# Mutating a helical minibinder against a STAS/SEC14 domain protein

The target is a STAS/SEC14 domain-containing protein from Alphaproteobacteria. Its binding site is a largely helical surface, with hydrophobic side chains bordered by charged residues and loops.

Target sequence: MSGTIRATVVDRLDLSVFEVSGRAPVDEYVRVIETHFPIHKSKNALWDLTQADLSDLDKSGISRIVDSANVVARYRDAGGRTAIVATRDVERVLLKIYSSLNELQGSTITYRVYDDLDDALAWFEPDYRPMNRMP

Starting binder, 76 residues in three helices: MLSKEDERKLRNLKEELYDALDFIQEFRKASEDGGKTLEDFKEFVEENAEEYSEMRVDILLPAIDEEIEEKEEEEQ

Backbone model:
């Protein structure tokens, strides 16, 4: 089964959340980025890769994703933040390199890579508390 | 304002960052039967990136060490 990318918007945080499950092809990352941001124009983004298989993200794939992020950068407000969450240690190194590539392209977006979703969410809402009291 | 020399340096750094991505994928392929720790990756970088010494020193080793340090702080 190929992977999927689900995009949602959390309006109060000016945040788009991208949940990746499984081994999504590079074409899906590109399509989601290029179709989502012109419509929703969120300042902030969160990529939840905790359930993702990043095996397809080699040099060629990352280059295409960086180009897509650059194409849509104008739809994001200045000072925007992108958090990327991945549980595998070597994958976080890869994602830090991806983040550096975006910054070198002239992006004004601040990138951070996290190993835990709650830590990433706290970056967008300093008083964030996990919803542990929800049954 | 970026000079032409600064633009050239940035282009070279981007090329090295992209090469680092391919190197990471080489490790992932080589480690299917082996370990997958950051320490294993650091050893792999030290042993197998000789012809890319600037990428190893300036990009991969600092990024690996930063991640190791972050994990150790989380354990405290």
């Amino acid at each position: 089964m190929s992977g999927t990318i689900r995009a949602t918007v959390v309006d109060r945080l000016d945040l788009s959340v991208f949940e990746v499950s499984g081994r999504a092809p590079v074409d899906e990352y590109v399509r989601v980025i290029e179709t989502h941001f012109p419509i929703h124009k969120s300042k902030n983004a969160l990529w939840d890769l905790t359930q993702a298989d990043l095996s397809d993200l080699d040099k060629s794939g990352i280059s295409r994703i960086v180009d897509s992020a650059n194409v849509v950068a104008r739809y994001r407000d200045a000072g925007g933040r992108t958090a990327i969450v991945a549980t595998r240690d070597v994958e976080r190194v890869l994602l830090k390199i991806y983040s550096s590539l975006n910054e070198l392209q002239g992006s004004t977006i601040t990138y951070r890579v996290y190993d835990d979703l709650d830590d990433a969410l706290a970056w967008f809402e300093p008083d964030y508390r996990p919803m542990n009291r929800m049954p | 304002m970026l000079s032409k020399e600064d633009e050239r340096k940035l282009r070279n750094l981007k090329e090295e960052l992209y090469d680092a991505l391919d190197f990471i994928q080489e490790f992932r392929k080589a480690s299917e039967d082996g370990g997958k720790t950051l320490e294993d990756f650091k050893e792999f970088v030290e042993e197998n990136a000789e012809e890319y010494s600037e990428m190893r020193v300036d990009i991969l080793l600092p990024a690996i060490d930063e991640e190791i340090e972050e994990k150790e702080e989380e354990e405290q």

Nothing here has been made or assayed; all structures and binding effects are predictions. Each design modifies the incumbent, the best binder so far. Mutated residues belong to the binder, and the partners they touch belong to the target.

## Design 1

Helix 1 takes Tyr18 to Gln, Leu21 to Phe, Asp22 to Tyr and Gln25 to Arg. The original residues cover the target from Leu57 to Ser63, along with Leu94, Ile97 and Leu101.

Predicted binding is essentially unchanged, and the starting design stays. Gln18 replaces Asp22 in hydrogen bonding to the Lys59 backbone, Arg25 bonds to the Ser55 and Asp56 backbones, and Phe21 keeps Ile62 and Leu94. Gains and losses may cancel.

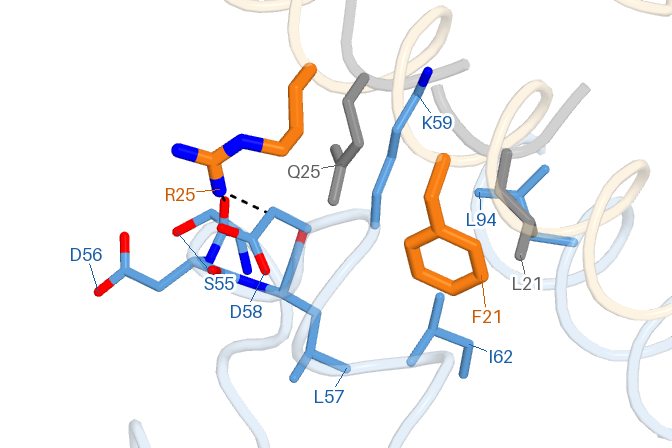
Gln25 to Arg and Leu21 to Phe near target Ser55 to Lys59, with old side chains gray, new ones orange and target residues blue. Each close-up shows one of several predicted models, with close polar atoms joined by dashes; the text counts only contacts that most of the models share.

## Design 2

The mutations are Lys14 to Met, Glu66 to Val and Glu67 to His. Lys14 rests on Leu104, both glutamates form salt bridges with Lys96, and Glu67 also pairs with Arg92.

This is a much poorer predicted binder, with no reliable placement on the target. Removing both acids beside two basic target residues may contribute.

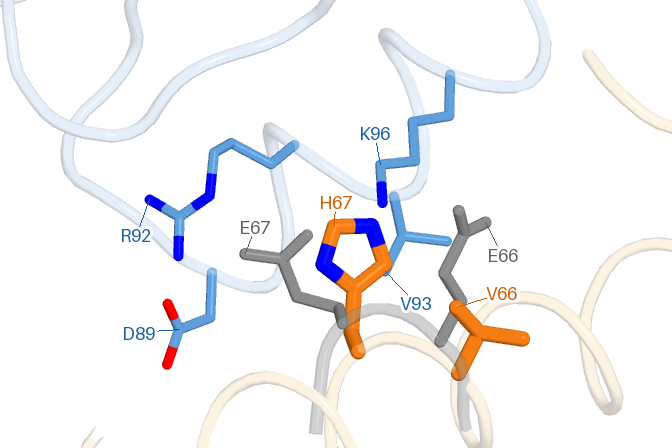
Glu67 to His and Glu66 to Val near target Arg92 and Lys96.

## Design 3

Leu21 to Lys joins Arg28 to Ile and Glu70 to Gln. Leu21 lies against Ile62, Leu94 and Ile97, while Arg28 pairs with Glu91 and Glu70 with Lys96.

A far poorer predicted binder results, and its docking is uncertain. Placing a charge among hydrophobic residues while removing two salt bridges is plausibly costly.

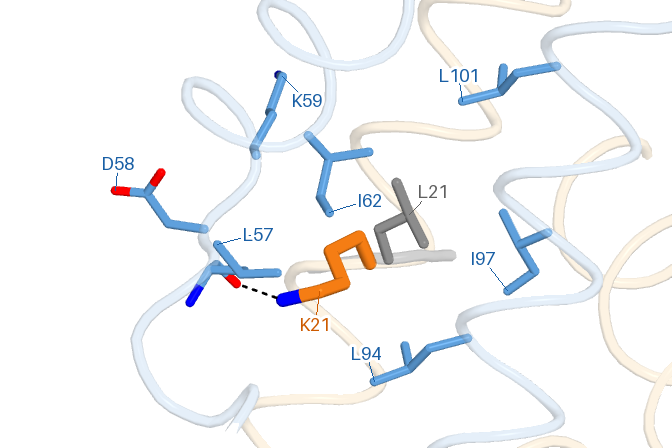
Leu21 to Lys amid target Ile62, Leu94 and Ile97.

## Design 4

Tyr18 to Phe removes the hydroxyl from a ring touching Lys59, Ile62, Ser63 and Leu101.

The variant is a poorer predicted binder. Phe18 keeps the same partners, although binder Arg28 loses its hydrogen bond to the Leu54 backbone. The contacts offer no clear explanation.

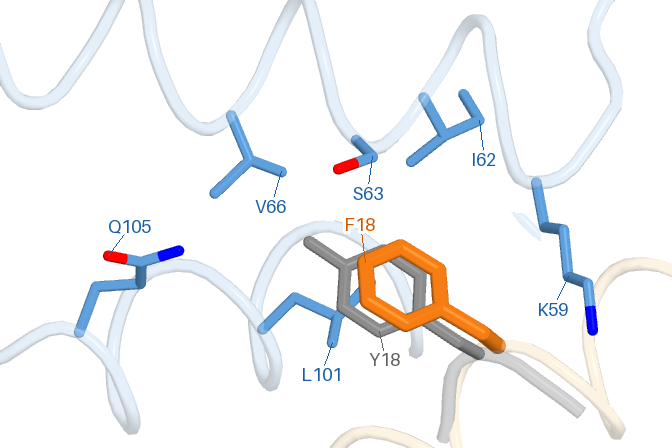
Tyr18 to Phe beside target Lys59, Ile62, Ser63 and Leu101.

## Design 5

Glu66 to Thr, in helix 3, replaces one of three glutamates paired with Lys96.

The result is a better predicted binder and becomes the incumbent. Thr66 has no persistent partner, and binder Leu17 and Arg28 lose contacts, so the gain is not readily explained. With binder Glu67 and Glu70 still present, a third acid may be redundant.

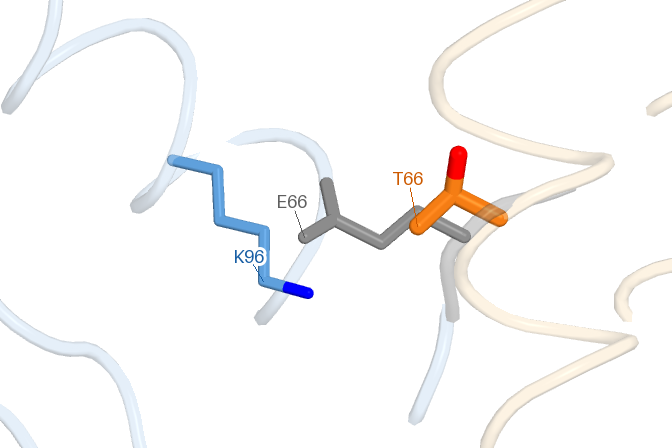
Glu66 to Thr near target Lys96.

## Design 6

This design combines Leu13 to Gly, Asp19 to Asn, Arg28 to Pro and Ala63 to Val. Leu13 touches Leu104, Asp19 pairs with Lys59, Arg28 pairs with Glu91, and Ala63 grazes Val93.

It is a much poorer predicted binder. Asn19 hydrogen bonds to Lys59 and Val63 meets Val93 and Lys96, but Gly13 scarcely reaches the target and Pro28 loses contact. Glycine and proline may also destabilize helix 1.

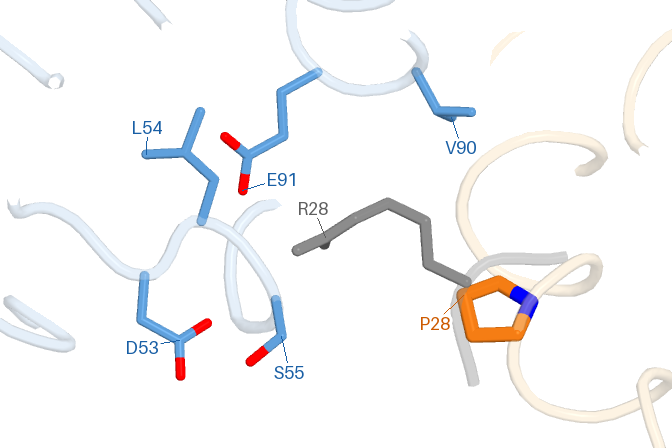
Arg28 to Pro near target Val90 and Glu91.

## Design 7

Ala20 to Phe, Arg28 to Phe, Phe41 to Leu and Glu70 to Tyr span all three helices. Ala20 skims Ile97, Arg28 and Phe41 touch Val90, and Arg28 and Glu70 pair with Glu91 and Lys96, respectively.

No dependable complex emerges for this far poorer predicted binder. Aromatic rings cannot replace the two salt bridges, which may account for some of the loss.

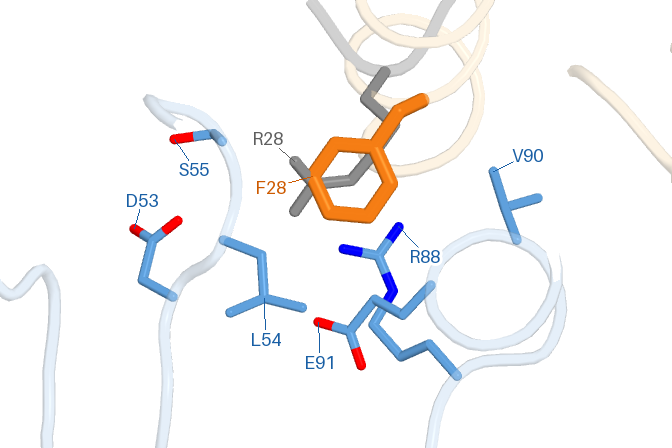
Arg28 to Phe near target Arg88, Val90 and Glu91.

## Design 8

Tyr18 to Arg and Phe27 to Lys accompany Glu67 to His and Glu74 to His. Tyr18 contacts Ile62 and Leu101, Phe27 covers Val90, Glu67 pairs with Arg92 and Lys96, and Glu74 sits near the like-charged Asp115.

The combination is a much poorer predicted binder whose position is unresolved. Charged side chains probably suit the hydrophobic surfaces less well than the rings do.

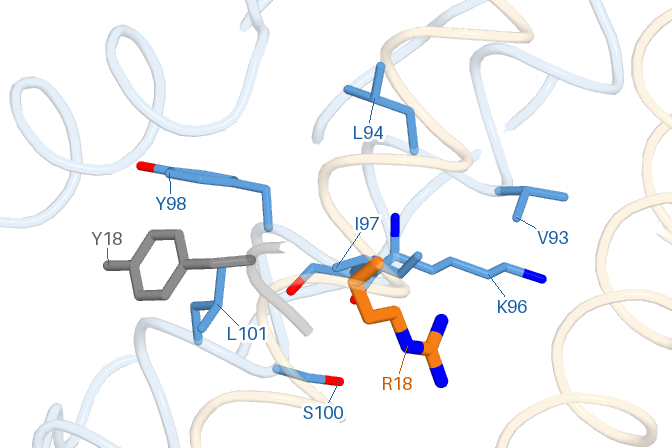
Tyr18 to Arg, with the variant overlaid on the earlier design's pose, shown with target Ile97, Ser100 and Leu101.

## Design 9

The mutations are Leu13 to Ile, Lys36 to Tyr, Leu38 to Pro and Glu70 to Ser. Leu13 meets Leu104, loop residue Lys36 brushes Val90, Leu38 lies on Asp89 and Val90, and Glu70 pairs with Lys96.

This too is a far poorer predicted binder, lacking a well-defined binding mode. Proline may distort helix 2, and serine cannot maintain the salt bridge.

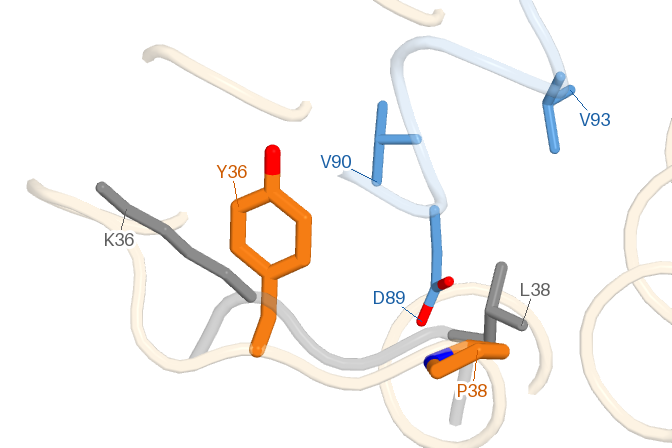
Leu38 to Pro and Lys36 to Tyr near target Asp89 and Val90.

## Design 10

Leu38 to Phe enlarges the helix 2 side chain resting on Asp89 and Val90.

That mutation alone gives a much poorer predicted binder. Phe38 exchanges Val90 for Val93, and binder Lys71 no longer packs against Asp89. The rigid ring seems to fit this corner less well than leucine.

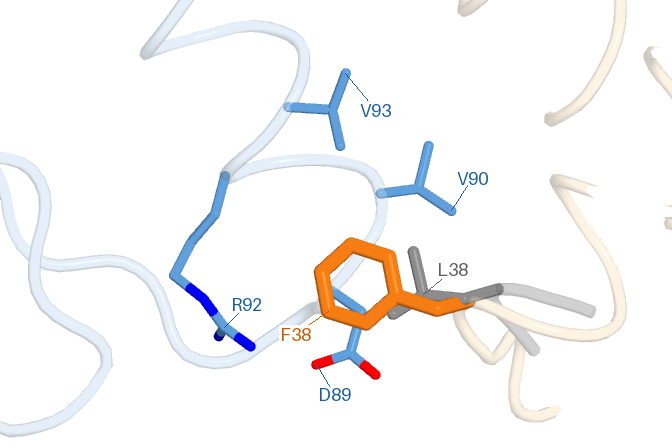
Leu38 to Phe beside target Asp89, Val90 and Val93.

## Design 11

Ala20 to Asp, Leu21 to Met, Gln25 to Trp and Leu60 to Phe are made together. Ala20 and Leu60 graze Ile97, Leu21 occupies the hydrophobic patch, and Gln25 hydrogen bonds to the Leu54 and Leu57 backbones.

Together they make a far poorer predicted binder. Asp20 has no lasting contact, Met21 shifts toward Tyr98, and Phe60 meets Ile97. Trp25 packs against Leu54, Ile62 and Leu94 without the hydrogen bonds. Binder residues 13 and 14 leave Leu104, suggesting that the added bulk displaces helix 1.

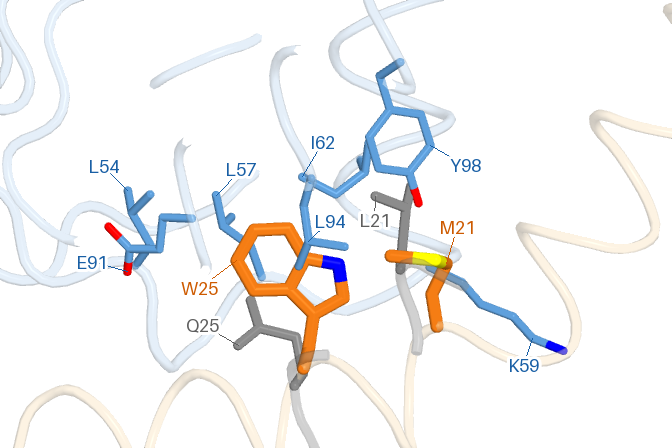
Gln25 to Trp and Leu21 to Met near target Leu54, Ile62, Leu94 and Tyr98.

## Design 12

Helix 1 receives Leu13 to Arg, Leu21 to Val and Arg28 to Lys. Leu13 touches Leu104, Leu21 contacts Lys59, Ile62, Leu94 and Ile97, and Arg28 pairs with Glu91.

A better predicted binder emerges and takes over as incumbent. Arg13 keeps Leu104, Lys28 keeps the salt bridge, and Val21 trades Ile97 for Asp58. Binder Leu17 regains Ser100 and Leu104, so the helix may seat better, though no single mutation can be credited.

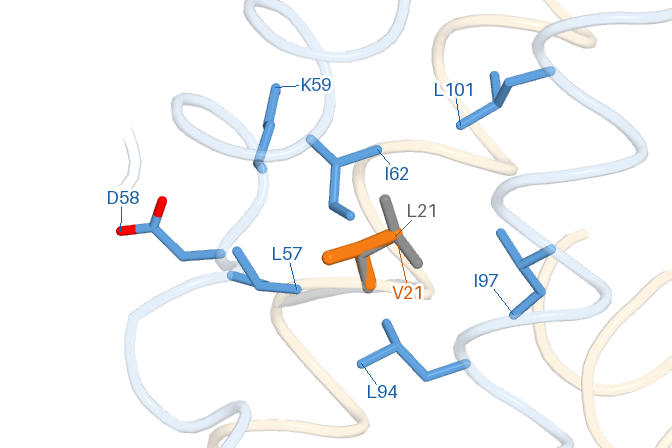
Leu21 to Val beside target Asp58, Ile62 and Leu94.

## Design 13

The mutations are Asp19 to Asn, Lys36 to Ala, Ala63 to Leu and Glu74 to Lys. Asp19 pairs with Lys59, Lys36 and Ala63 only brush Val90 and Val93, respectively, and Glu74 faces Asp115.

The design is a better predicted binder, and all four mutations carry forward. Asn19 hydrogen bonds to Lys59, while Ala36 has no stable partner. Leu63 reaches Val93, Lys96 and Ile97, and Lys74 forms salt bridges with Asp115 and Asp119. Fuller packing and a switch from repulsion to attraction could both help.

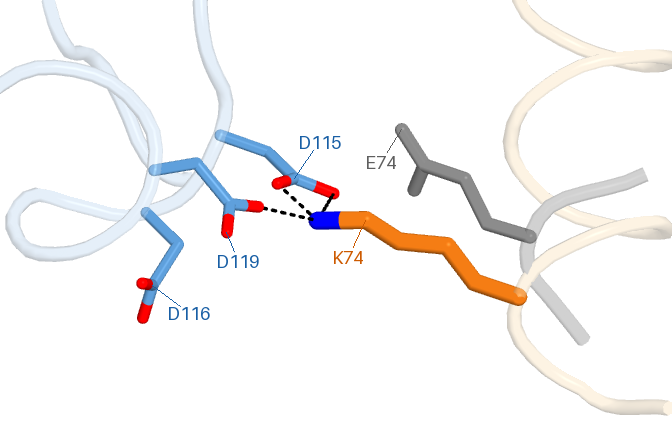
Glu74 to Lys near target Asp115, Asp116 and Asp119.

## Design 14

Ala20 to Leu is combined with Glu70 to Leu and Lys74 to Tyr. Ala20 skims Ile97, Glu70 pairs with Lys96, and Lys74 with Asp115 and Asp119.

The outcome is a much poorer predicted binder. Leu20 still hardly reaches Ile97, and neither Leu70 nor Tyr74 holds a contact. Helix 3 apparently surrenders salt bridges for nothing in return.

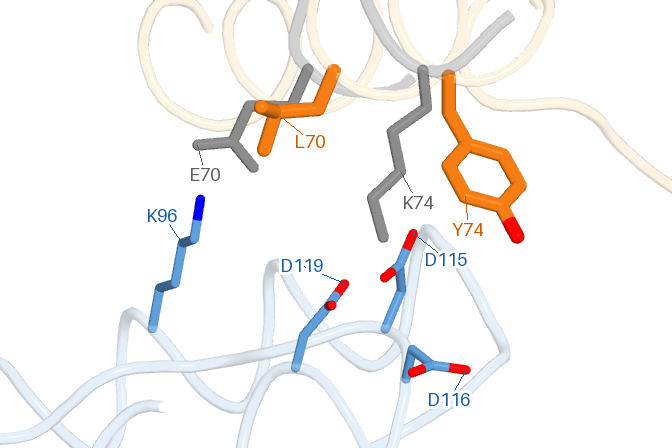
Lys74 to Tyr and Glu70 to Leu near target Lys96, Asp115 and Asp119.

## Design 15

Leu17 to Ala and Gln25 to Asn come with Lys74 to Glu. Leu17 spans Ile97, Ser100, Leu101 and Leu104, Gln25 bonds to the Leu54 and Leu57 backbones, and Lys74 pairs with Asp115 and Asp119.

This variant is a far poorer predicted binder. Ala17 retains only Leu101, Asn25 bonds only to Leu57, and Glu74 puts a negative charge beside Asp115. Shorter reach and repulsion may compound each other.

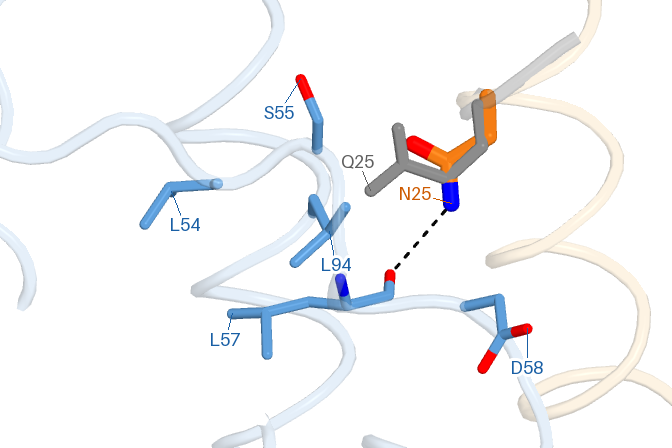
Gln25 to Asn beside target Leu54 and Leu57.

## Design 16

Val21 to Leu, Lys28 to Arg, Leu63 to Ala and Lys74 to Glu restore starting residues. Val21 touches Ile62 and Leu94, Leu63 covers Val93, Lys96 and Ile97, and the lysines pair with Glu91, Asp115 and Asp119.

Reversion yields a much poorer predicted binder. Leu21 regains Ile97 and Arg28 keeps Glu91, but Arg28 nears the like-charged Arg88, Ala63 only grazes Val93, and Glu74 faces Asp115. Weaker packing and mismatched charges probably share the blame.

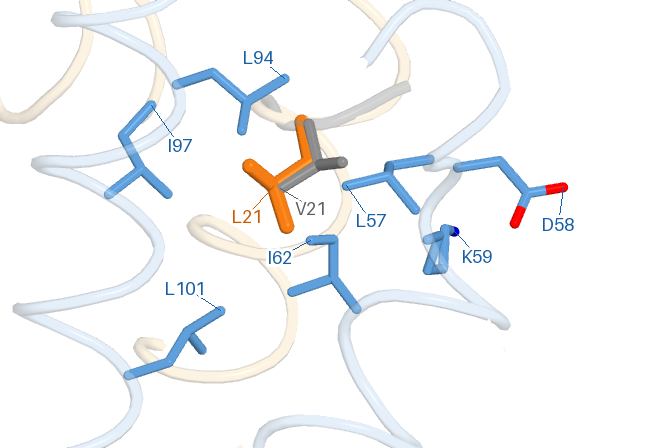
Val21 to Leu among target Ile62, Leu94 and Ile97.

## Design 17

Glu75 to Ala alters a residue at the end of helix 3 with no regular target contact.

The variant is neither a better nor a poorer predicted binder, so the incumbent stands. Ala75 also lacks a partner, consistent with a position outside the interface.

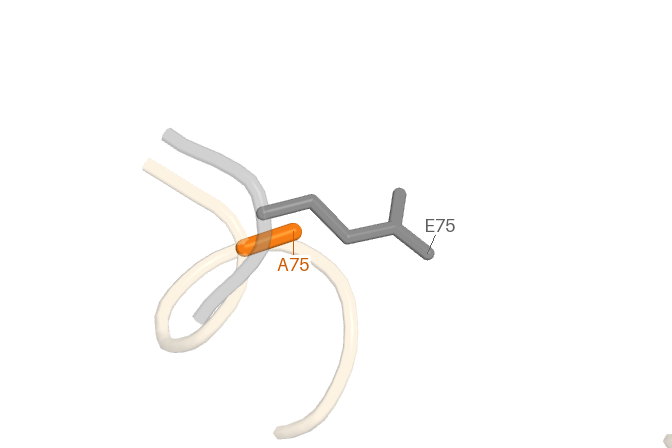
Glu75 to Ala, with no target residue near enough to show.

## Design 18

The mutations are Phe41 to Leu, Leu63 to Glu and Lys74 to Glu. Phe41 touches Val90, Leu63 covers Val93, Lys96 and Ile97, and Lys74 pairs with Asp115 and Asp119.

They produce a poorer predicted binder. Leu41 keeps Val90, but Glu63 touches only Lys96 and Glu74 forfeits both salt bridges. The new acids likely suit neither the hydrophobic patch nor the aspartates.

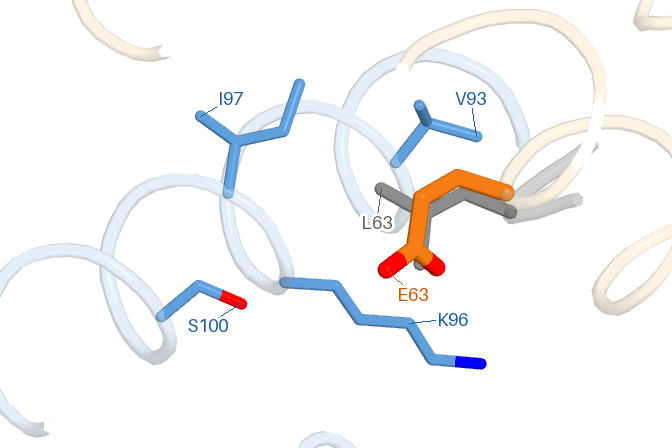
Leu63 to Glu beside target Val93, Lys96 and Ile97.

## What the predictions favor

Design 13 is best overall, a far better predicted binder than the start, with a confidently modelled interface. It carries the mutations of designs 5, 12 and 13.

Final sequence: MLSKEDERKLRNRKEELYNAVDFIQEFKKASEDGGATLEDFKEFVEENAEEYSEMRVDILLPLIDTEIEEKEEKEQ

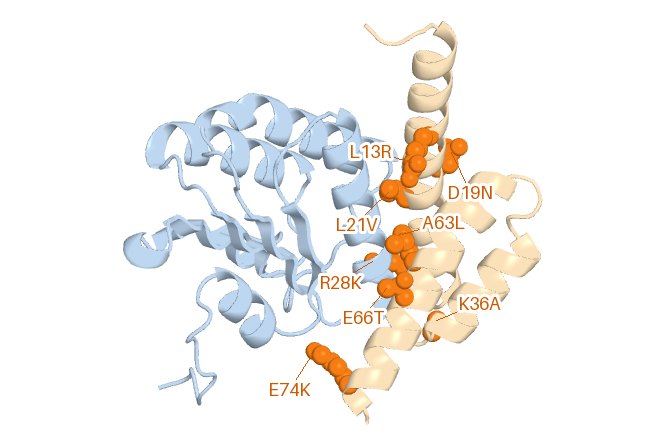
The final complex, with the target pale blue, the binder pale orange and side chains that differ from the start as orange spheres.

The predictions favor hydrophobic packing by binder Leu17, Tyr18, Val21, Ile24 and Leu63 across target Ile62, Val93, Leu94, Ile97, Leu101 and Leu104, with binder Phe27, Leu38 and Phe41 covering Val90. Binder Gln25 supplies hydrogen bonds to the loop backbone at Leu54 and Leu57.

Around this core, they favor complementary charges: binder Lys28 for Glu91, Glu67 for Arg92 and Lys96, Glu70 for Lys96, Lys71 for Asp89, and Lys74 for Asp115 and Asp119. Single mutations support threonine over glutamate at binder position 66 and argue against phenylalanine at 18 or 38. Less certainly, because the evidence comes from combined mutations, the predictions disfavor charges against the hydrophobic patch, helix-breaking residues and an acid at binder position 74.